# Nanobody design against bacterial single-stranded DNA-binding protein

Target, bacterial single-stranded DNA-binding protein: MLNKVIIMGRITADPELKKTASDKELTSFSVAVDQPPRNGEKKADFFRCTAWGNTAGFISKYFKKGAMILLEGSMHNDDYTDDKGVKHDGMTMTVTSASFTGERKEDASSEV

Starting nanobody (numbered sequentially, like the target): QVQLVESGGGLVQAGDSLRLSCAASGRTGRIIVMGWFRQAPGKERERVASIIRAIGSTDYADSVKGRFTISRDNAKRTLYLQMNTLKPEDTAVYYCAAEDSSFRVYWGQGTQVTVSS

The two are predicted to dock like this:
């Protein structure tokens, strides 16, 4: 079975490096991926991402809000049930590789 | 929120094995890490083993490496700790812990493990 996701997009807020109570490093962040324009309208897809360990350190150190990032990883369910018993379907990308894209910030789109 | 219930503790002899279970219920879909901690009388609570939910990566305290194994059964929403070659030094109350994506930590009530010489 294959579970592989590759996205390139812009980080929506500064990734923070955090530690769990079990002393595992992680960072969670969202990436906005622009869709092709439709009737002059601009839209983006938003992907929630989590990286662990050295990958989390790399992302949190070198990437800020608005930065272009290339990510590889896998997509996983993160479903939950709220206080009212309503189930919510969610997906989070687990990042295994993050790369610079070579883009300078001044050349970047101002879209989120 | 999340409720954790440990079981499987007891009194055993040095060299014996014991398997602890932790049943999780409630809003478990947001849990990112689960683990086992222990606290001996007069000592601070210490991490024994942990597992990252998304990737299955495990980690162990040096004092238990090679003897203890953490594992998870996703279908039963149960965390396990297999404890082999038990020593009197392993005597403690063992706690199951889970941490969610908001870094809130949930603790079980603990289960006593006593290893006699």
């Amino acid at each position: 079975m294959l579970n592989k996701v590759i996205i390139m997009g812009r980080i929506t807020a500064d990734p923070e490096l955090k530690k769990t109570a079990s002393d595992k490093e992680l960072t969670s962040f969202s990436v906005a991926v622009d869709q092709p324009p439709r009737n002059g309208e601009k839209k983006a897809d938003f992907f929630r991402c989590t990286a662990w360990g050295n990958t989390a350190g790399f992302i949190s150190k070198y990437f800020k809000k608005g930065a272009m990032i290339l990510l590889e990883g896998s997509m996983h369910n993160d479903d939950y049930t709220d206080d009212k018993g309503v189930k919510h379907d969610g997906m989070t990308m687990t990042v295994t590789s993050a790369s610079f894209t070579g883009e300078r910030k001044e050349d970047a789109s101002s879209e989120v | 929120q999340v409720q954790l219930v440990e079981s499987g503790g007891g009194l055993v002899q040095a060299g014996d094995s014991l398997r602890l279970s932790c049943a999780a219920s409630g809003r478990t879909g947001r849990i990112i890490v689960m683990g086992w901690f222990r606290q001996a009388p007069g000592k601070e609570r210490e991490r024994v083993a942990s597992i990252i939910r998304a990737i299955g990566s495990t980690d162990y305290a040096d004092s238990v490496k090679g003897r203890f194994t953490i594992s998870r059964d996703n279908a039963k929403r149960t965390l396990y700790l297999q404890m082999n070659t038990l020593k009197p030094e392993d005597t403690a109350v063992y706690y199951c812990a889970a941490e969610d994506s908001s870094f809130r930590v949930y603790w079980g009530q603990g289960t006593q493990v006593t290893v006699s010489s």

All structures and binding outcomes here are computed predictions, not experimental measurements.

## Round 1: G29R/D59V

G29R adds a long, positive side chain to the binder's CDR1, and D59V removes a negative charge from CDR2. The starting design cannot be placed reliably on the target, so neither old residue has known contacts. The binder bearing both changes is predicted to underperform it. The variant's placement is also uncertain, leaving the result unexplained.

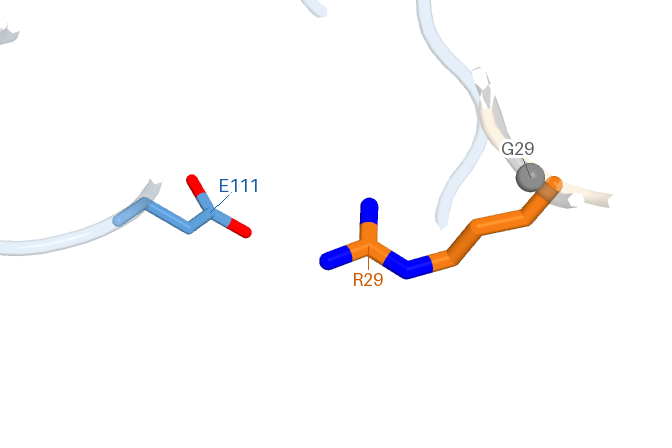
G29R near target E111, with the old binder overlaid on the new pose (old side chain gray, new one orange, target residues blue). In every panel, a dashed line is a polar contact in that particular model; the text counts only contacts that most of the models share.

## Round 2: A54V

A54V enlarges a small CDR2 residue of the still unplaced starting design. Against that design, the variant's predicted binding is judged far better. The binder now settles on the target, with V54 against target H76 and D78. The branched, nonpolar side chain probably covers strand surface that alanine cannot reach. A54V is carried forward.

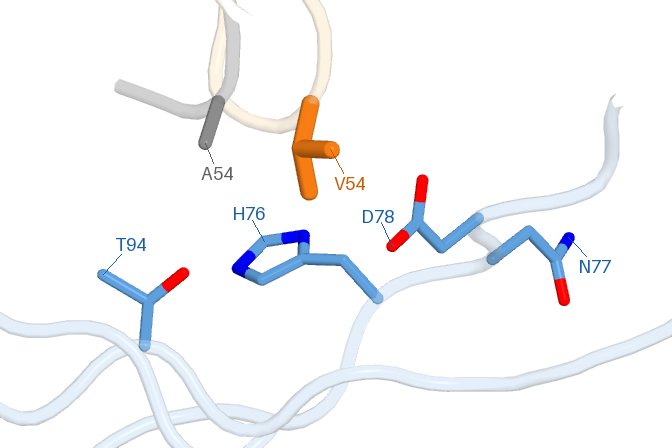
A54V with target H76, N77, D78 and T94.

## Round 3: I52Y

I52Y puts an aromatic ring in CDR2, where isoleucine rests against target K24 and W52. Applied to this binder, it is predicted to be highly detrimental to binding. The model no longer finds a reliable placement, perhaps because tyrosine is too bulky for the space between those target residues.

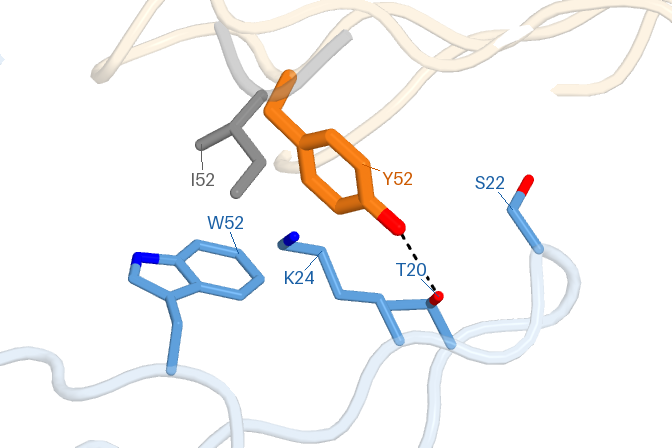
I52Y with target T20, S22, K24 and W52.

## Round 4: S50T/F103W

Both changes add bulk. In CDR2, S50 only grazes target S22 and K24, while in CDR3, F103 lies against target K18 and L26. The binder bearing S50T/F103W is predicted to fall far short of the best design so far. Its position on the target becomes uncertain. Crowding at either site could be responsible.

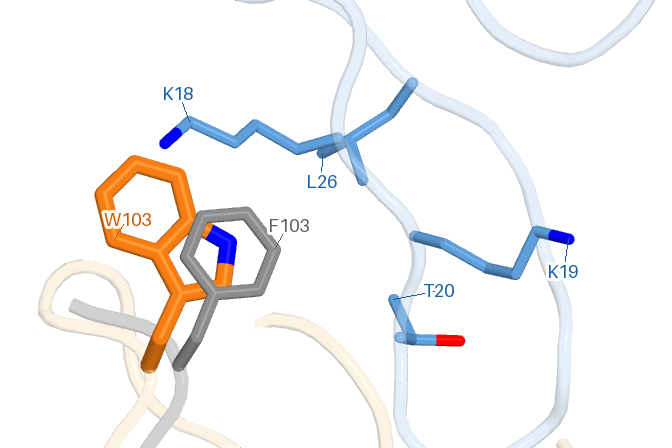
F103W with target K18, K19, T20 and L26, the variant overlaid on the earlier pose.

## Round 5: V54T

V54T swaps a methyl for a hydroxyl on the side chain touching target H76 and D78. The variant's predicted binding is judged far worse than that of the best design so far. T54 keeps H76 and hydrogen-bonds to target T94 but leaves D78. Other contacts rearrange, with binder R27 and T28 releasing target D83. The shapes are nearly identical, so valine's nonpolar character probably matters.

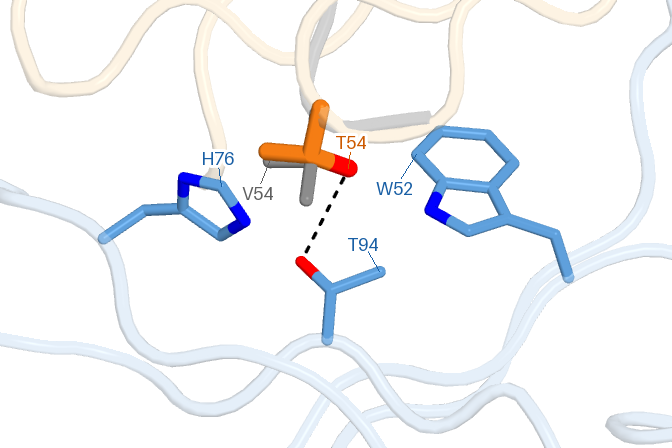
V54T with target W52, H76 and T94, the old binder overlaid on the new pose.

## Round 6: I52V

I52V trims a carbon from the side chain contacting target K24 and W52. The change is predicted to be very harmful to binding. V52 keeps both partners, so its own contacts do not explain the drop. Elsewhere, some packing is gained, but the R53 salt bridge to target D78 and the T28 backbone hydrogen bond to target D83 disappear. Isoleucine's exact fit may hold the binder in register.

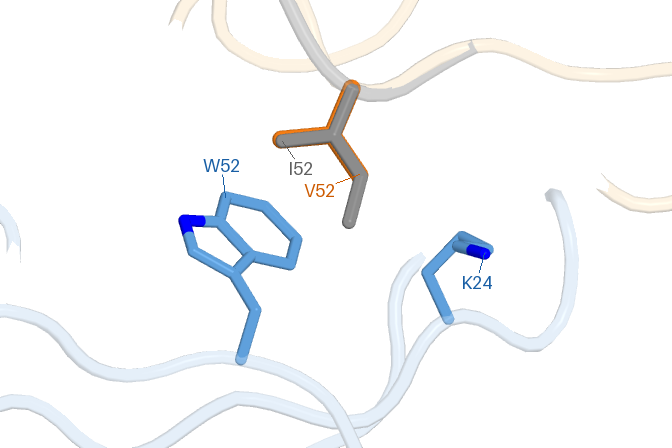
I52V with target K24 and W52, the old binder overlaid on the new pose.

## Round 7: G29N/S50G

G29N adds a side chain where CDR1 brushes target T81 and D83, and S50G removes one lying lightly against target S22 and K24. The binder bearing both is predicted to perform far below the best design so far. It cannot be docked with confidence. Removing or adding a glycine can alter backbone shape, but the two effects are not separable here.

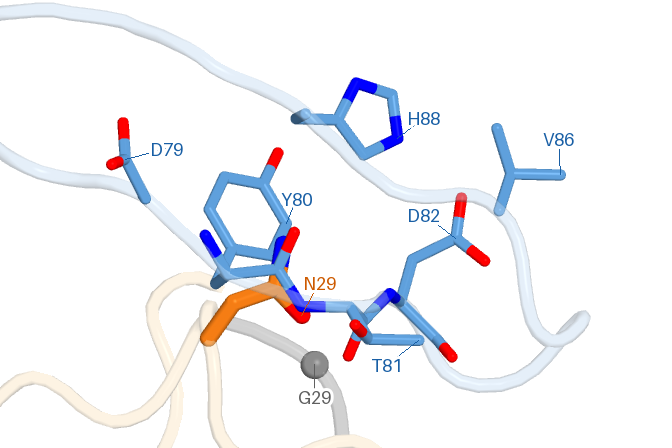
G29N with target D79, Y80, T81, D82, V86 and H88, the variant overlaid on the earlier pose.

## Round 8: S50R

S50R replaces the small serine near target S22 and K24 with a long, positive residue. Compared with the best design so far, predicted binding is judged far worse. No dependable binding position remains. Arginine probably lacks room, and target K24 may repel it.

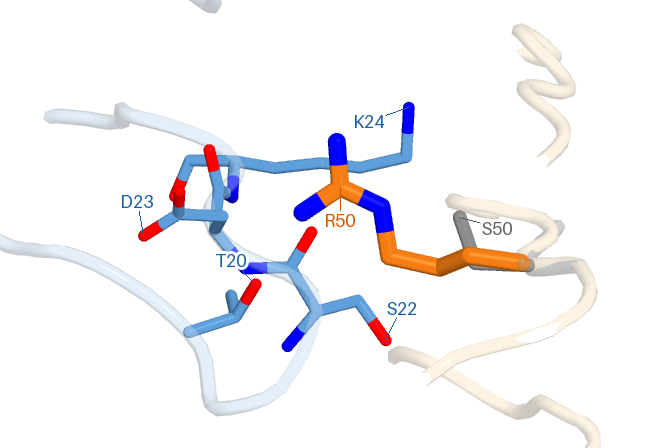
S50R with target T20, S22, D23 and K24, the variant overlaid on the earlier pose.

## Round 9: R53E

R53E reverses the charge of a CDR2 residue that forms a salt bridge with target D78. Applied to this binder, it is predicted to be detrimental to binding. E53 finds no lasting partner, V54 leaves D78, and T28 loses its bond to target D83, although R27 gains one to the backbone of target D82. The acidic D78 and D79 likely favor a positive neighbor.

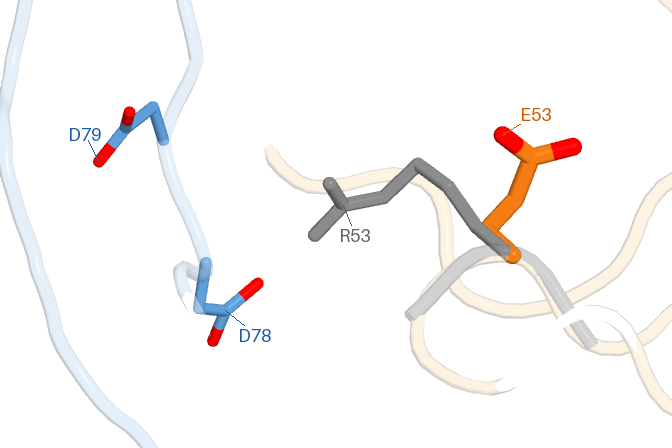
R53E with target D78 and D79.

## Round 10: R27Y

R27Y alters a CDR1 residue that lies along target D83, K84 and G85 and hydrogen-bonds to the D83 backbone. The binder bearing it is predicted to outperform the best design so far. Y27 gives up that bond and K84, instead covering target T81, D83 and G85. A flat ring may suit this turn better than a flexible, positive chain beside a lysine. R27Y joins A54V.

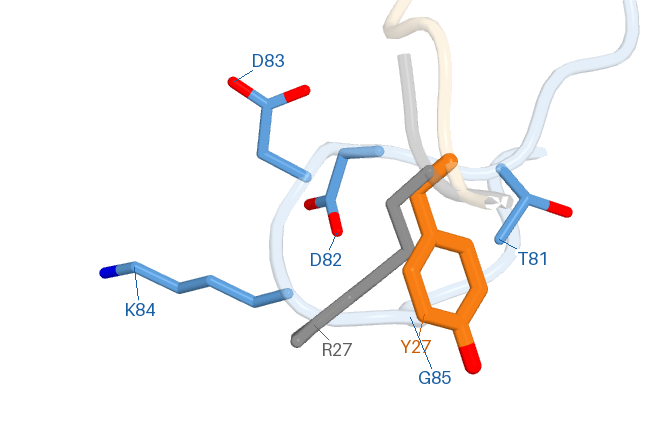
R27Y with target T81, D82, D83, K84 and G85.

## Round 11: F103M

F103M replaces the ring touching target K18 and L26 with a flexible, nonpolar chain. The variant's predicted binding is judged about equal to that of the best design so far. M103 keeps both contacts and also reaches target K19 and T20. This patch apparently accepts nonpolar bulk without needing a ring, and the extra contacts bring no clear gain. F103 stays.

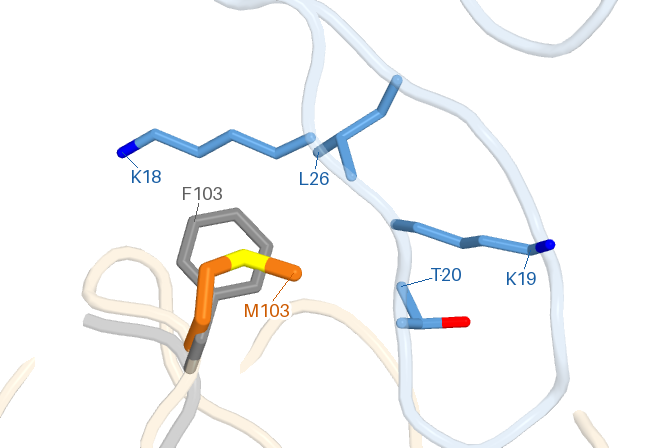
F103M with target K18, K19, T20 and L26.

## Round 12: Y27D/R53G

Y27D replaces the ring over target T81, D83 and G85 with an acid. R53G removes the side chain of a residue bonded to target D78 and the D79 backbone. Together they are predicted to be highly detrimental to binding. The binder has no settled position. Repulsion from target D83 and the missing salt bridge may each contribute.

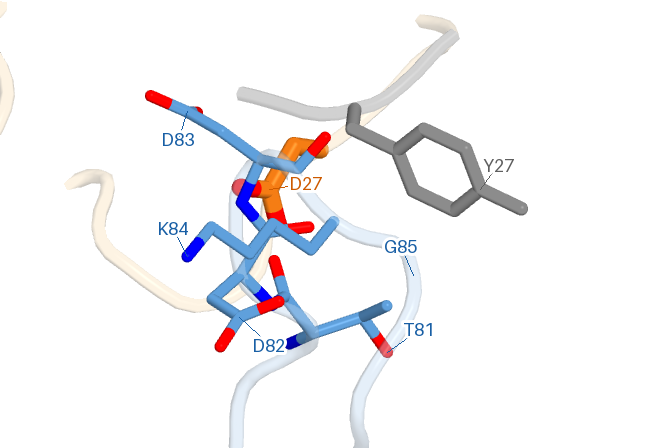
Y27D with target T81, D82, D83, K84 and G85, the variant overlaid on the earlier pose.

## Round 13: R30W

In CDR1, R30 forms a salt bridge with target D78 and rests on target Y80, close to the like-charged target R48. The binder bearing R30W is predicted to perform far worse than the best design so far. W30 touches D78 and Y80 but cannot pair charges. R53 also loses its bonds to D78 and D79, despite a new salt bridge from binder R104 to target D83. Pairing with D78 seems to outweigh any repulsion from R48.

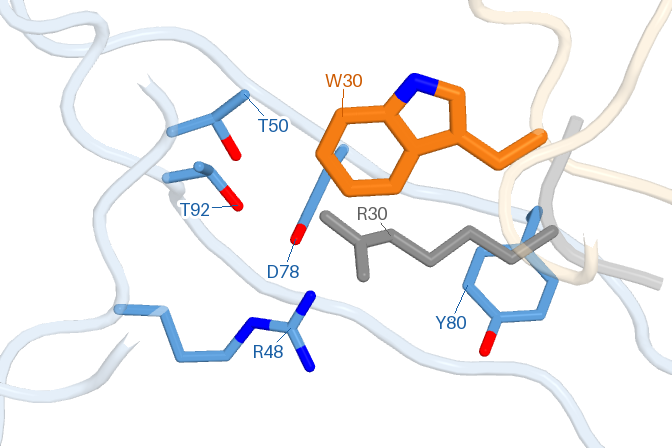
R30W with target R48, T50, D78, Y80 and T92.

## Round 14: I32V

I32V shortens a CDR1 side chain in light contact with target T20, L26 and W52. Against the best design so far, predicted binding is judged worse. V32 keeps only a faint contact with W52. Even loose packing apparently helps here, and valine may be too short to span the gap.

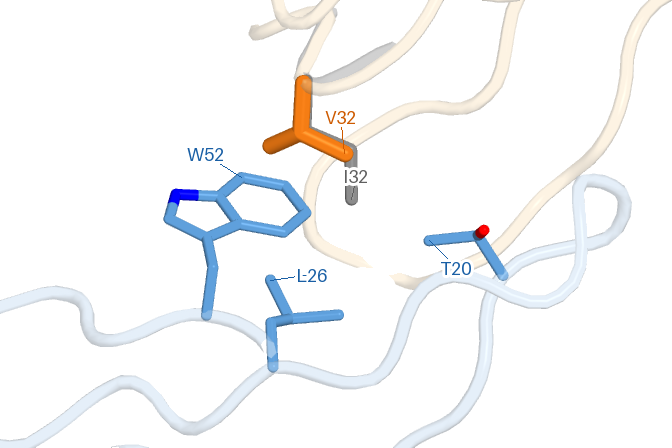
I32V with target T20, L26 and W52.

## Round 15: R30Q/I52S

R30Q neutralizes the arginine beside target D78, Y80 and R48, and I52S puts a small, polar residue where isoleucine meets target K24 and W52. The pair is predicted to be very damaging to binding. The complex can no longer be modelled reliably. Both positions were sensitive to single changes, so either loss could account for this.

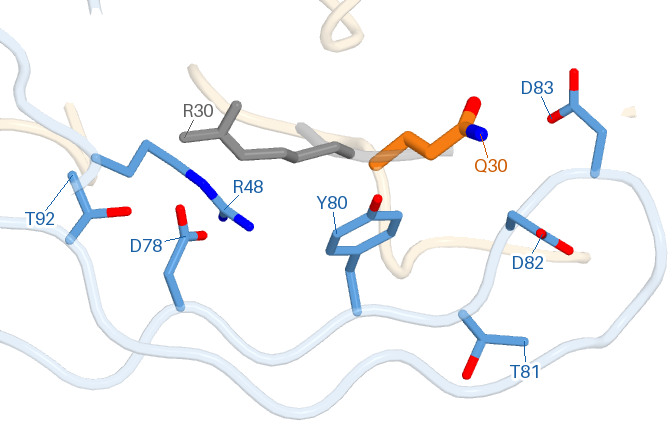
R30Q with target R48, D78, Y80, T81, D82, D83 and T92, the variant overlaid on the earlier pose.

## Round 16: V33I/S57D

V33I lengthens a CDR1 residue touching target T20, K24 and W52. S57D adds an acid at a CDR2 position with no persistent target contact. The binder bearing both is predicted to outperform the best design so far. I33 keeps T20 and K24 but not W52, binder I52 leaves K24, and D57 has no stable partner. The contacts do not explain the gain, which cannot be assigned to either change alone. Both are carried forward.

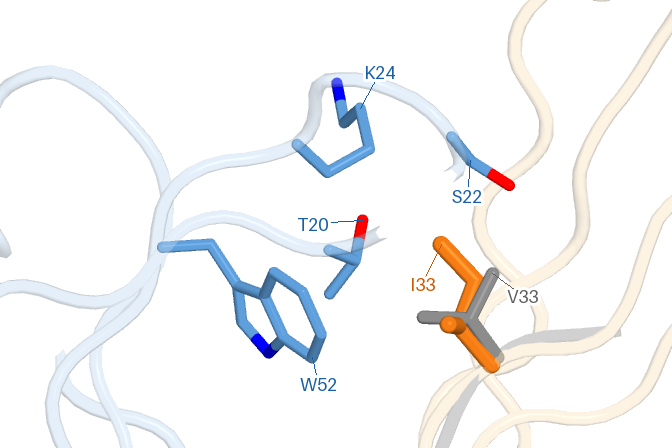
V33I with target T20, S22, K24 and W52.

## Round 17: I33V/R53K

I33V restores valine where isoleucine meets target T20 and K24. R53K keeps the positive charge at the position bonded to target D78 and the D79 backbone. The variant's predicted binding is judged worse than that of the best design so far. K53 retains both bonds, V33 trades K24 for target W52, and T28 loses its backbone bond to target D83. Either change could be responsible, so I33 and R53 stay.

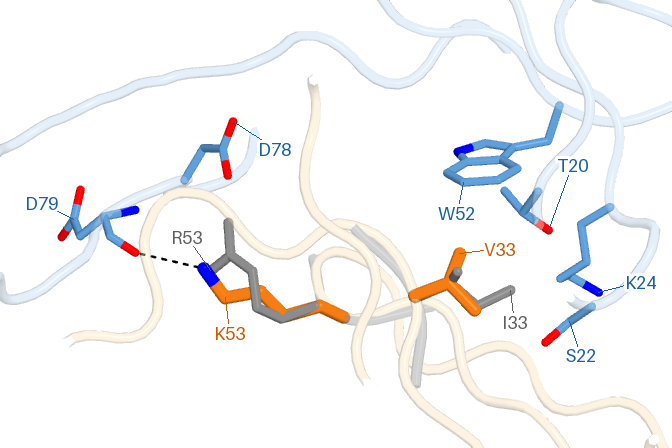
I33V/R53K with target T20, S22, K24, W52, D78 and D79.

## The resulting design

The best design overall carries R27Y/V33I/A54V/S57D. It has a confidently modelled interface and is predicted to bind far better than the start.

Final sequence: QVQLVESGGGLVQAGDSLRLSCAASGYTGRIIIMGWFRQAPGKERERVASIIRVIGDTDYADSVKGRFTISRDNAKRTLYLQMNTLKPEDTAVYYCAAEDSSFRVYWGQGTQVTVSS

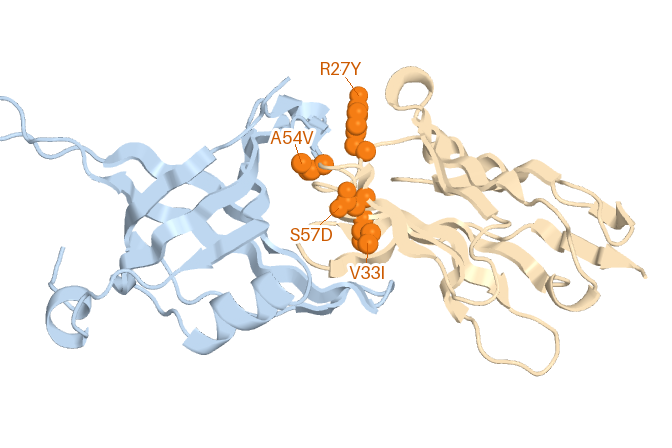
The final complex, with the target pale blue, the binder pale orange and the side chains that differ from the start as orange spheres.

## What the target wants from a binder

The predictions favor closely fitted nonpolar side chains at the center of the interface. Binder V54 covers target H76 and D78, I55 meets H76 and T94, and I52 meets W52. Nearby, binder I32 lies against target L26, and I33 against T20 and K24. Position 103, facing target K18 and L26, accepts phenylalanine or methionine.

Around this core, they favor positive residues at binder positions 30 and 53, both paired with target D78. Tyrosine at binder position 27 suits the target's T81 to G85 turn, and the neighboring T28 makes a backbone bond to D83 that several lower-ranked variants lose. Binder D59 pairs with target K24, while E99 and the framework residues F37 and R47 hold the target's T20 to S22 stretch, though none of these four was tested alone.

On the binder, the predictions argue against alanine or threonine at 54, shorter or aromatic replacements at 52, valine at 32, tryptophan at 30, an acid at 53 and arginine at 50.